# Substitutions in a nanobody designed against a PqqD family chaperone

The target was a PqqD family peptide modification chaperone from Pseudomonadota, possibly a single domain of it.

Target sequence: MAASLFSASWYRVAPLRLRLRSHAEIHRQRFRGEVWYVLQDHQTGRFHRLSPSANLMMSLMDGRRTIAAIWDLVGQKSGDDPPTQDEVISLLSQLHSSDLLQGEMPPTSMNWASAPLPPCAEIF

Starting nanobody, numbered sequentially: QVQLVESGGGLVQAGGSLRLSCAASGFTDIILVMAWYRQAPGKEREWVAAIFTLKGSTKYADSVKGRFTISRDNAKNTVYLQMNSLKPEDTAVYYCYVPSLRDYWGQGTQVTVSA

Predicted structure:
């Protein structure tokens, strides 16, 4: 059974306007035509590998765009493999659990997954 | 089997120098960053320095900028931490760290700086 692009829980995140906190720094490494992204969390001292899609989503999170708008933009740029709404919710849940999110949101009204970002696995 | 092996720790007087080494072996995935952390007794482990292996750039915690230098042997997965102008507050166990499929930590090497 193919994974659905849409999630029944989308309404909980769709209107949120979020931003990465200032202690999150994304490092871009380009080598021989390939690009890798590493998130450095200066508060915990941890490093996380990001997929290109996760990086694009996070780079568009400016506290002004809604998550719905960002998802639409990423989908337009992702060709045949856009992130699903559940993948976006999972990314945001991991960022929230790692204390990497700020912005206009009522986080106490949402049951985030408690799992933090994986230490090295590619996110997405 | 993945291994991180630190060496080069020891006892040194304030103002002295030490060079730590970390040899990484057994990794099957690309290594994007290698880093040093330290932990003093009763304190949380803190990040010290990192090298981004593909572009070669380096980053340092404010407390060590200008005194410590991280470098890498291009032919080997070995990272070094040259520690100069050492202070008693640099006393800690120093850990090599590589984020890969999971977090990999070395066993640590003790650095003790006497007044």
């Amino acid at each position: 059974m193919a994974a659905s692009l849409f999630s029944a829980s989308w309404y909980r995140v769709a209107p949120l306007r979020l931003r990465l906190r200032s202690h999150a720094e994304i490092h871009r490494q380009r080598f021989r035509g390939e690009v890798w992204y590493v998130l450095q969390d200066h508060q915990t001292g941890r490093f996380h590998r990001l997929s290109p899609s996760a990086n694009l989503m996070m780079s568009l999170m400016d506290g002004r765009r809604t998550i719905a708008a960002i998802w639409d933009l990423v989908g337009q740029k992702s060709g045949d493999d856009p992130p699903t709404q559940d993948e976006v919710i999972s990314l945001l849940s991991q960022l929230h659990s790692s204390d990497l999110l700020q912005g206009e949101m009522p986080p106490t009204s949402m049951n985030w997954a408690s799992a933090p970002l994986p230490p090295c696995a590619e996110i997405f | 089997q993945v291994q991180l092996v630190e060496s080069g720790g020891g006892l040194v007087q304030a103002g002295g120098s030490l060079r730590l080494s970390c040899a990484a072996s057994g990794f099957t995935d690309i290594i994007l960053v290698m880093a040093w952390y330290r932990q003093a007794p009763g304190k949380e482990r803190e990040w010290v320095a990192a090298i981004f292996t593909l572009k070669g750039s380096t980053k340092y915690a404010d407390s060590v900028k200008g005194r410590f230098t991280i470098s890498r042997d291009n032919a080997k997965n070995t990272v070094y931490l040259q520690m100069n102008s050492l202070k008693p507050e640099d006393t800690a166990v120093y850990y090599c760290y590589v984020p890969s499929l999971r977090d990999y930590w070395g066993q640590g090497t003790q650095v003790t700086v006497s007044a």

All structures were computed, and the effect of each substitution was inferred from the predicted interface rather than measured.

1. The variant with threonine in place of Phe52 was compared with its parent, the starting nanobody, and its predicted binding was far inferior. This CDR2 ring had lain against target His27, Gln29, Val38 and Phe47. Threonine was probably too small and polar to cover that patch. No reliable complex emerged, and the parent was kept.

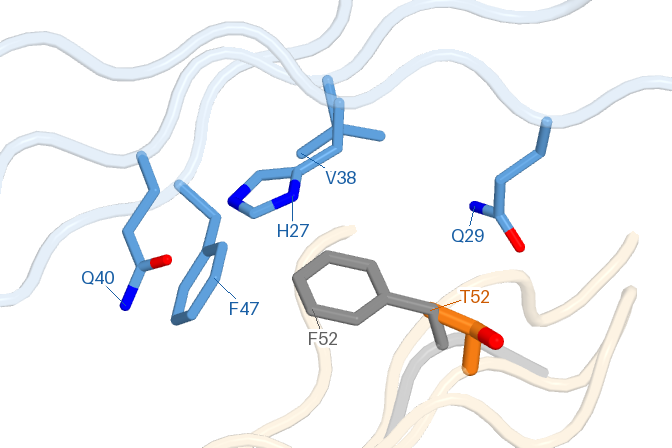
Threonine in place of Phe52, overlaid on the parent's pose by target His27, Gln29, Val38 and Phe47, with the old side chain gray, the new one orange and the target blue. Only one of the repeated predictions is pictured each time, with dashes for its possible hydrogen bonds; the text follows the consensus of the predictions, so the two can differ.

2. Proline in place of Thr53 and glycine in place of Arg102 gave a severely compromised predicted affinity. Thr53 in CDR2 had only grazed target Gln29, and Arg102 in CDR3 had grazed target Pro119. Such light contacts did not explain why the variant had no dependable pose, though either substitution could have altered a loop's shape. Both were dropped.

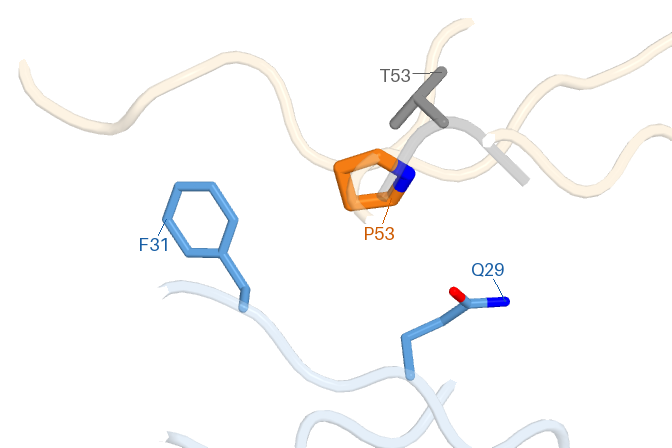
Proline in place of Thr53, near target Gln29 and Phe31.

3. With tyrosine in place of Phe52 and phenylalanine in place of Tyr97, the nanobody was expected to bind much worse. Both original rings, the latter in CDR3, had touched target Phe47. Merely adding a hydroxyl to one and removing it from the other left the docking uncertain, and the pair was discarded. Position 52 may have had no room for a polar tip, but neither change was tested alone.

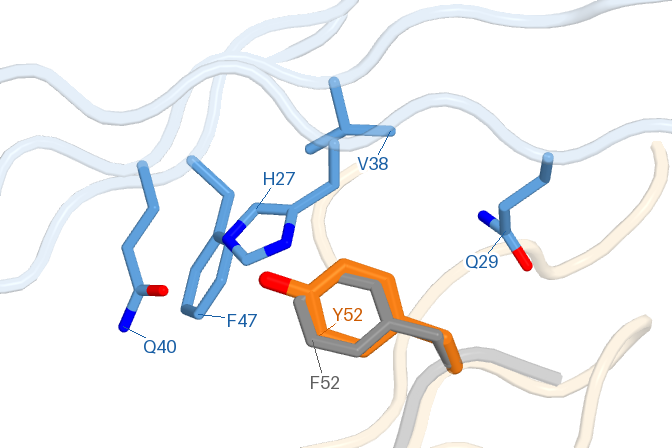
Tyrosine in place of Phe52, overlaid on the parent's pose by target His27, Gln29, Val38 and Phe47.

4. With isoleucine in place of Phe52 and arginine in place of Tyr97, modelled binding became far weaker. Isoleucine was hydrophobic but lacked a flat ring, while arginine brought a charge to a position beside target Phe47. Either could have spoiled the packing there. The complex could not be placed with confidence, and the parent stayed.

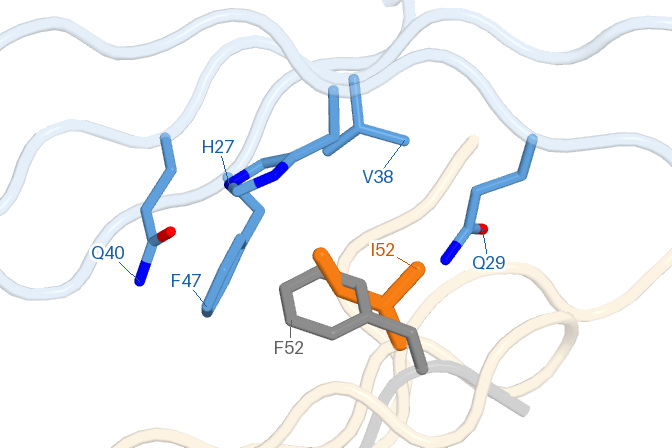
Isoleucine in place of Phe52, near target His27, Gln29, Val38 and Phe47.

5. Set against the parent, the variant with serine in place of Leu101 was about equal in predicted binding. This CDR3 leucine had brushed target Cys120 and Ala121, and serine still brushed Cys120. The large hydrophobic side chain apparently contributed little in this parent. With nothing gained, leucine was retained.

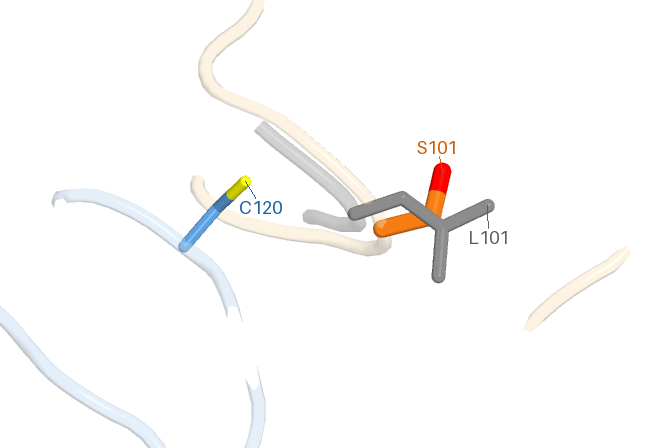
Serine in place of Leu101, near target Cys120.

6. Tryptophan in place of Asp29 and isoleucine in place of Asp103 sharply reduced the computed affinity. Asp29 in CDR1 had formed a salt bridge with target Arg49, while Asp103 in CDR3 had paired with target Arg46 and rested on Pro119. Hydrophobic replacements could not balance those positive charges, which may be why no credible complex formed. Neither was kept.

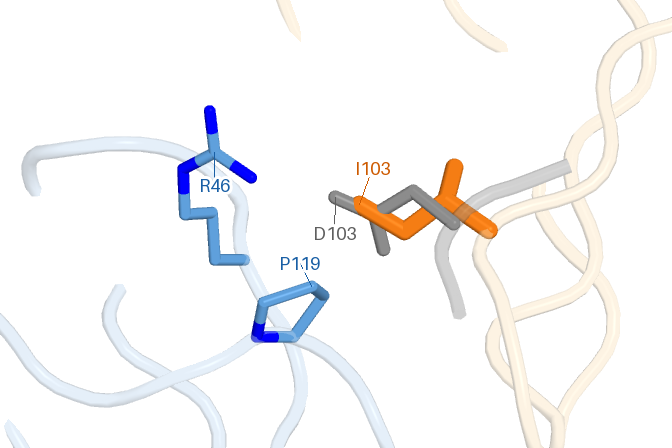
Isoleucine in place of Asp103, near target Arg46 and Pro119.

7. With proline in place of Thr53, this time alone, the nanobody was expected to bind better. Proline grazed target Gln29 just as threonine had, but elsewhere binder Ile30 gained contact with target Phe31, and framework Trp47 with target Gly45. Proline's restricted backbone may have held CDR2 in a useful shape. This variant became the parent, and it suggested that the loss in step 2 had come from Gly102, alone or in combination.

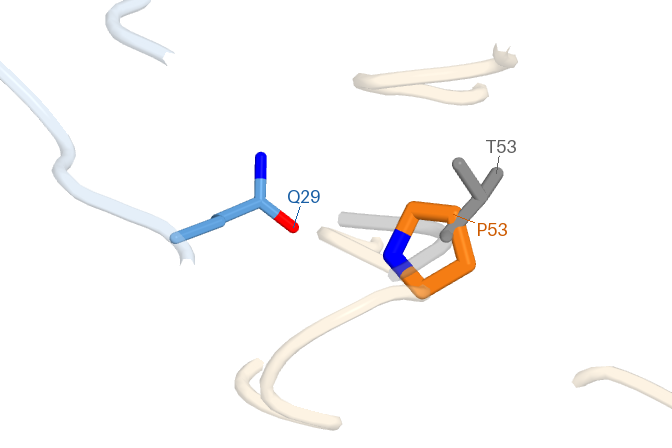
Proline in place of Thr53, beside target Gln29.

8. With proline in place of Tyr97, modelled binding became much weaker. In the new parent, this tyrosine made only light contact with target Phe47, too little to explain why the variant had no reliable pose. Proline lacks a backbone amide hydrogen and may have disturbed the strand leading into CDR3. Tyrosine stayed.

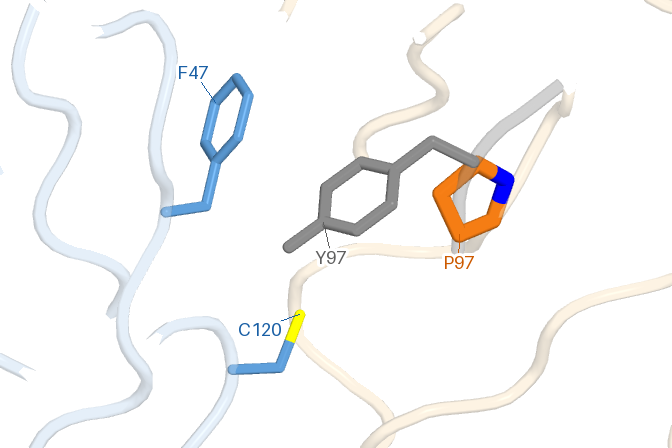
Proline in place of Tyr97, near target Phe47 and Cys120.

9. The variant with serine in place of Phe52 and methionine in place of Ser100 fell far below the parent in predicted binding. Phe52 had covered target His27, Gln29 and Phe47, whereas Ser100 in CDR3 had only skimmed target Cys120. No trustworthy complex emerged, and the pair was dropped. Given step 1, trading the ring for a small polar group was the likelier cause.

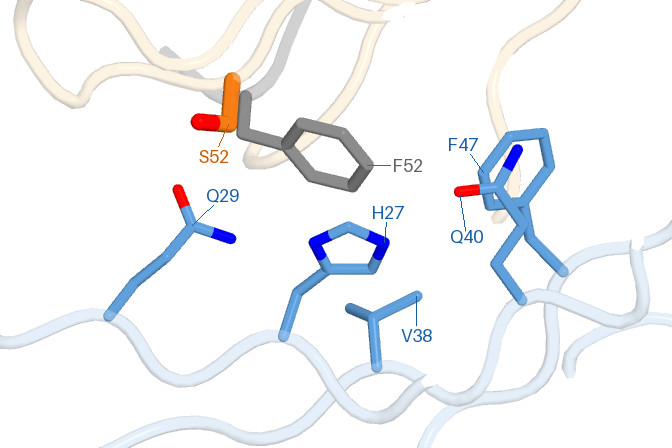
Serine in place of Phe52, overlaid on the parent's pose by target His27, Gln29, Val38 and Phe47.

10. Glutamine in place of Asp29 and phenylalanine in place of Lys59 badly compromised the predicted affinity. Gln29 in the binder made no steady contact, giving up the salt bridge to target Arg49. In CDR2, Phe59 lay against target His27, Gln40 and His42 but could not replace lysine's salt bridge to target Glu25. Binder Leu54 and Lys55 also lost their backbone hydrogen bonds to target Gln29. The added packing seemingly could not offset these polar losses, and the parent was kept.

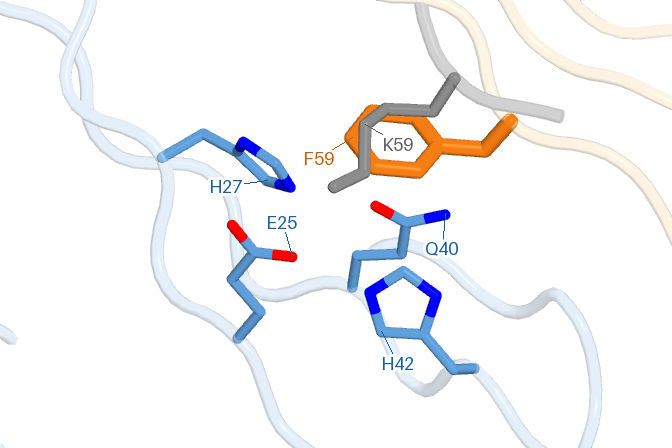
Phenylalanine in place of Lys59, near target Glu25, His27, Gln40 and His42.

11. With threonine in place of Leu32 and methionine in place of Ser100, the nanobody was expected to bind worse. In CDR1, Thr32 preserved the backbone hydrogen bond to target Gln29 and the contact with target Trp36, but no longer reached Val38 or Arg49. Met100 only skimmed target Cys120 and Ala121. The shorter reach at position 32 was the more plausible cause, and neither substitution was carried forward.

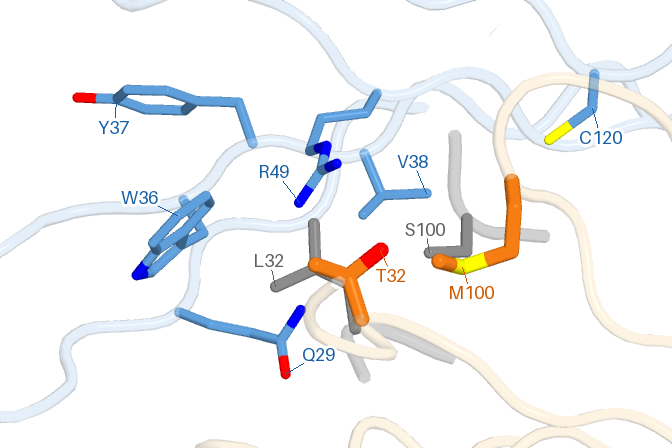
Threonine in place of Leu32 and methionine in place of Ser100, near target Gln29, Trp36, Val38, Arg49 and Cys120.

12. With serine in place of Lys55 and glycine in place of Pro99, modelled binding became far stronger. Ser55 in CDR2 kept the backbone hydrogen bond to target Gln29 without lysine's packing. In CDR3, proline's light touch on target Phe47 gave way to glycine's on Cys120. Binder Phe52 regained target Val38 and Leu101 settled against target Arg49, while the salt bridge from Asp29 to that arginine disappeared. A more flexible CDR3 may have fitted better, though the two substitutions were not separated. Both entered the new parent.

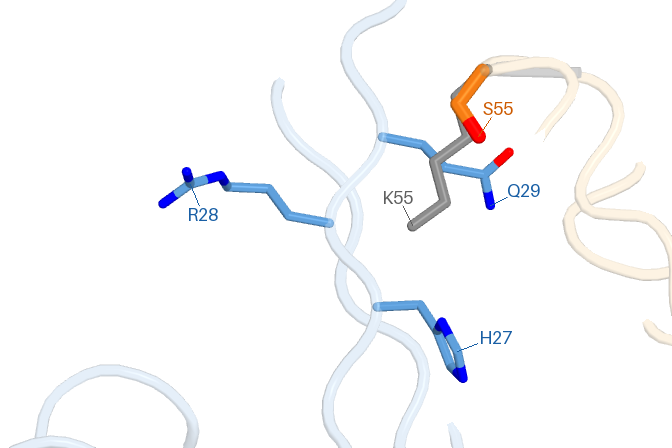
Serine in place of Lys55, near target His27, Arg28 and Gln29.

13. Compared with that parent, the variant with lysine in place of Ala50 and glutamate in place of Leu54 was far inferior in predicted binding. In CDR2, Ala50 had sat against target Phe47, and Leu54 against target Gln29, Phe31 and Trp36. Both substitutions put charges beside aromatic surfaces, and lysine also added considerable bulk. Either might explain why the docking became uncertain, and both were discarded.

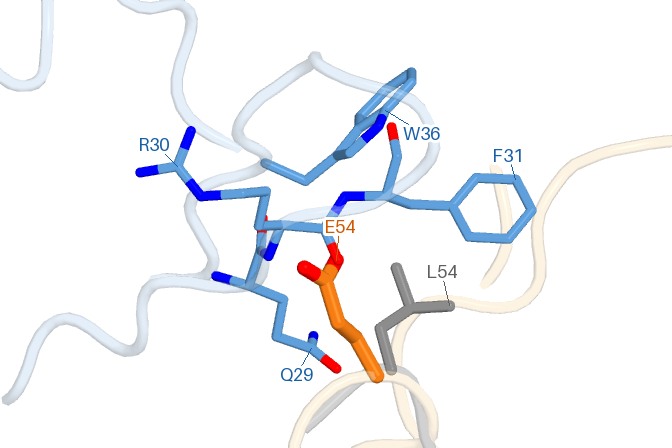
Glutamate in place of Leu54, overlaid on the parent's pose by target Gln29, Phe31 and Trp36.

14. Arginine in place of Val33 and leucine in place of Ser100 greatly lowered the computed affinity. Val33 in CDR1 had rested on target Phe47, while Ser100 had only brushed target Arg49 and Cys120. A long, charged side chain seemed a poor fit for valine's hydrophobic niche, making it the stronger suspect. The variant had no dependable pose and was dropped.

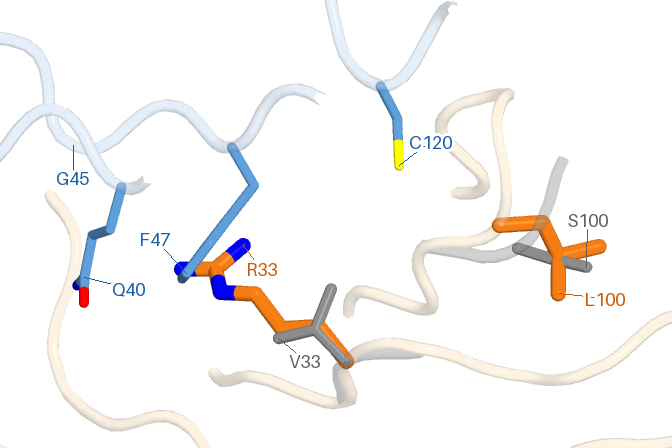
Arginine in place of Val33 and leucine in place of Ser100, overlaid on the parent's pose by target Gly45, Phe47 and Cys120.

15. With glycine in place of Leu54 and threonine in place of Ser55, the nanobody was expected to bind better. Gly54 gave up leucine's packing but kept the backbone hydrogen bond to target Gln29. Thr55 packed against that glutamine instead of hydrogen bonding to it. Meanwhile, binder Leu32 reached target Phe31 and Leu101 reached target Trp36, the rings that Leu54 had touched. Removing bulk may have let these neighbors move in, though the credit belonged to the pair. This variant became the parent.

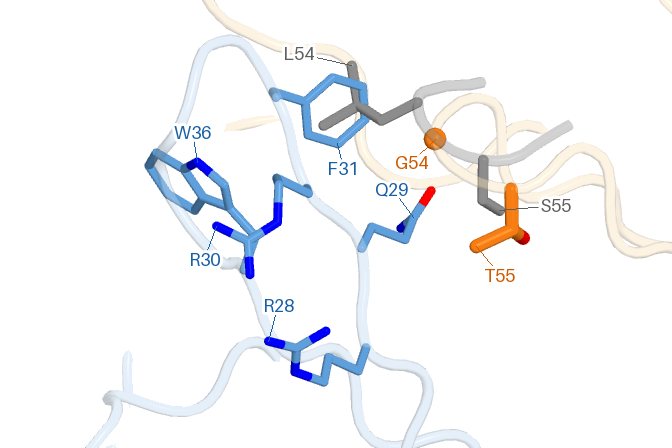
Glycine in place of Leu54 and threonine in place of Ser55, near target Gln29, Phe31 and Trp36.

16. With asparagine in place of Val33 and methionine in place of Phe52, modelled binding became much weaker. Both original residues had touched target Phe47. Asparagine introduced a polar amide there, and methionine replaced a rigid ring with a flexible chain, so either could have loosened the cluster. No convincing complex was obtained, and the parent stayed.

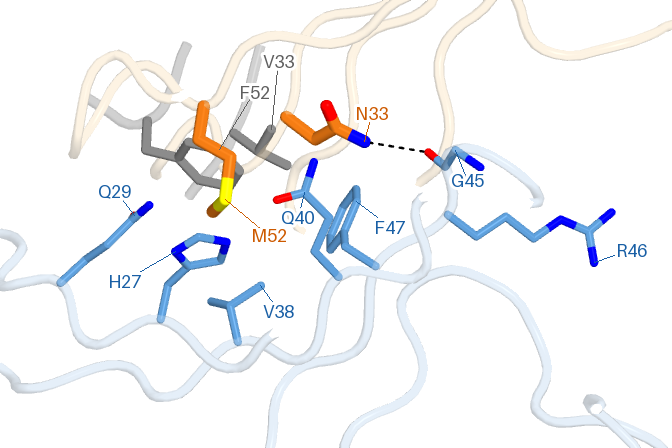
Asparagine in place of Val33 and methionine in place of Phe52, near target His27, Gln29, Val38 and Phe47.

17. The variant with alanine in place of Val33 was far inferior to the parent in predicted binding. Alanine still touched target Phe47, but binder Phe52 lost its contact with target Gln29. Valine's branched side chain may therefore have both filled space and supported the nearby ring. Together with the arginine and asparagine variants, this suggested that size and hydrophobicity both mattered here. Valine was retained.

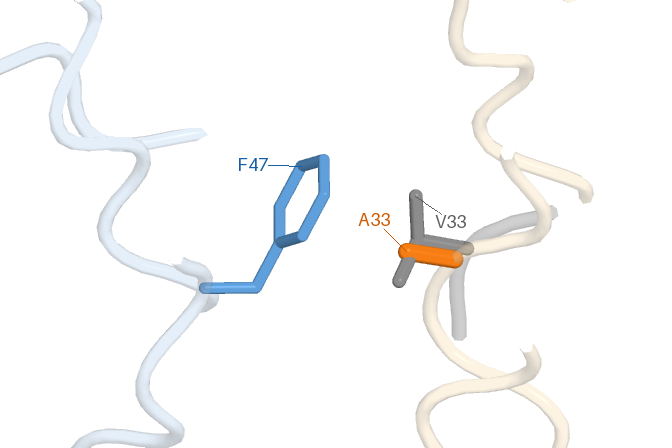
Alanine in place of Val33, beside target Phe47.

18. Phenylalanine in place of Leu32 and threonine in place of Arg102 severely compromised the predicted affinity. Phe32 kept target Val38 and Arg49 and reached Cys120, but lost Phe31, Trp36 and the backbone hydrogen bond to Gln29. Binder Leu101 also came away from target Trp36. The ring may have been too bulky for leucine's slot. Thr102 grazed target Cys120 as arginine had, but given step 2, it could also have contributed. Both were dropped.

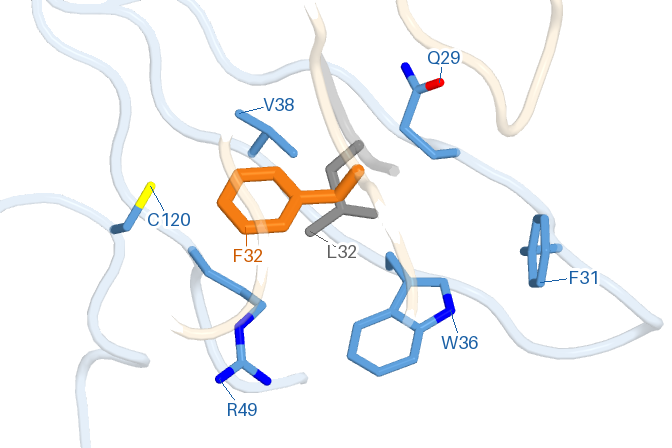
Phenylalanine in place of Leu32, near target Gln29, Phe31, Trp36, Val38 and Arg49.

19. With leucine in place of Ser100, the nanobody was expected to bind about as well as before. Serine had only brushed target Arg49 and Cys120, whereas leucine lay against target Val38, Phe47, His48 and Arg49 and made a backbone hydrogen bond to Arg49. Binder Tyr97 lost its contact with target Phe47, perhaps cancelling the gain. Serine stayed, and leucine's harmlessness here pointed again to Arg33 as the problem in step 14.

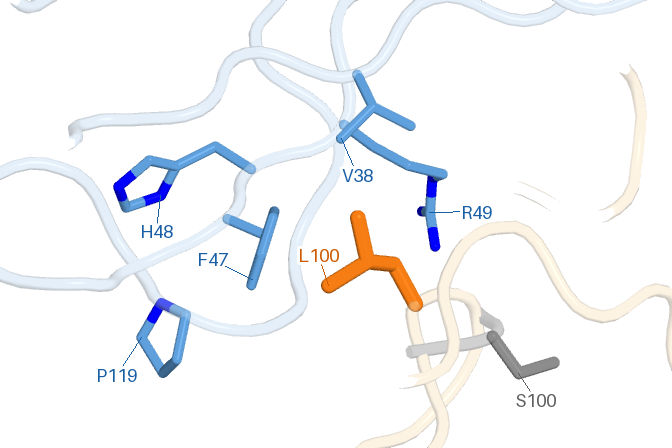
Leucine in place of Ser100, near target Val38, Phe47, His48 and Arg49.

The best design was the one from step 15, with a confidently modelled interface and far better predicted binding than the start. It carried proline in place of Thr53, glycine in place of Leu54, threonine in place of Lys55 and glycine in place of Pro99.

Final nanobody: QVQLVESGGGLVQAGGSLRLSCAASGFTDIILVMAWYRQAPGKEREWVAAIFPGTGSTKYADSVKGRFTISRDNAKNTVYLQMNSLKPEDTAVYYCYVGSLRDYWGQGTQVTVSA

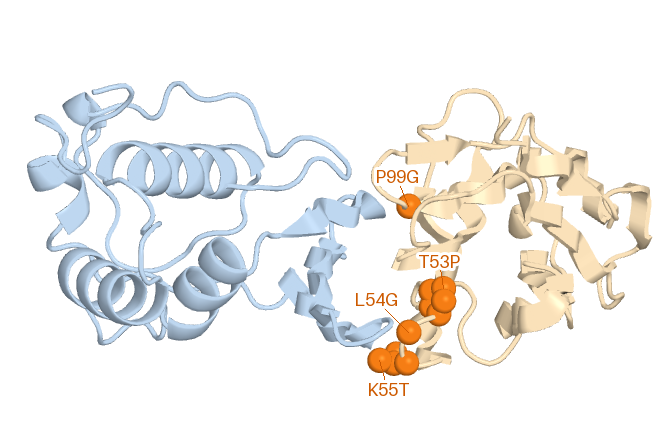
The final complex, with the target pale blue, the nanobody pale orange and the side chains that differ from the start as orange spheres.

For this target, the predictions favored a close hydrophobic fit around its Phe47, supplied by binder Val33, Ala35, Trp47, Ala50, Phe52 and Tyr97. The evidence was clearest for phenylalanine at 52 and valine at 33, since every variant that changed either fared far worse, including single substitutions. On the neighboring patch of target Phe31, Trp36, Val38 and Arg49, they favored a medium-sized aliphatic residue, Leu32, assisted by Ile30 and Leu101.

The favored polar contacts were backbone hydrogen bonds from binder Leu32 and Gly54 to target Gln29, a hydrogen bond from framework Tyr37 to the backbone of target Gly45, and a salt bridge from Lys59 to target Glu25. The starting salt bridges to target Arg46 and Arg49 were absent from the best design. The gains came with proline at binder position 53 and small residues at 54, 55 and 99, which suggested that loop shape mattered more than added bulk.

The predictions argued against charged or polar replacements facing target Phe47 and against proline at binder position 97. Less firmly, because those substitutions came in pairs, they also argued against resizing Leu32 or replacing Lys59 or Arg102.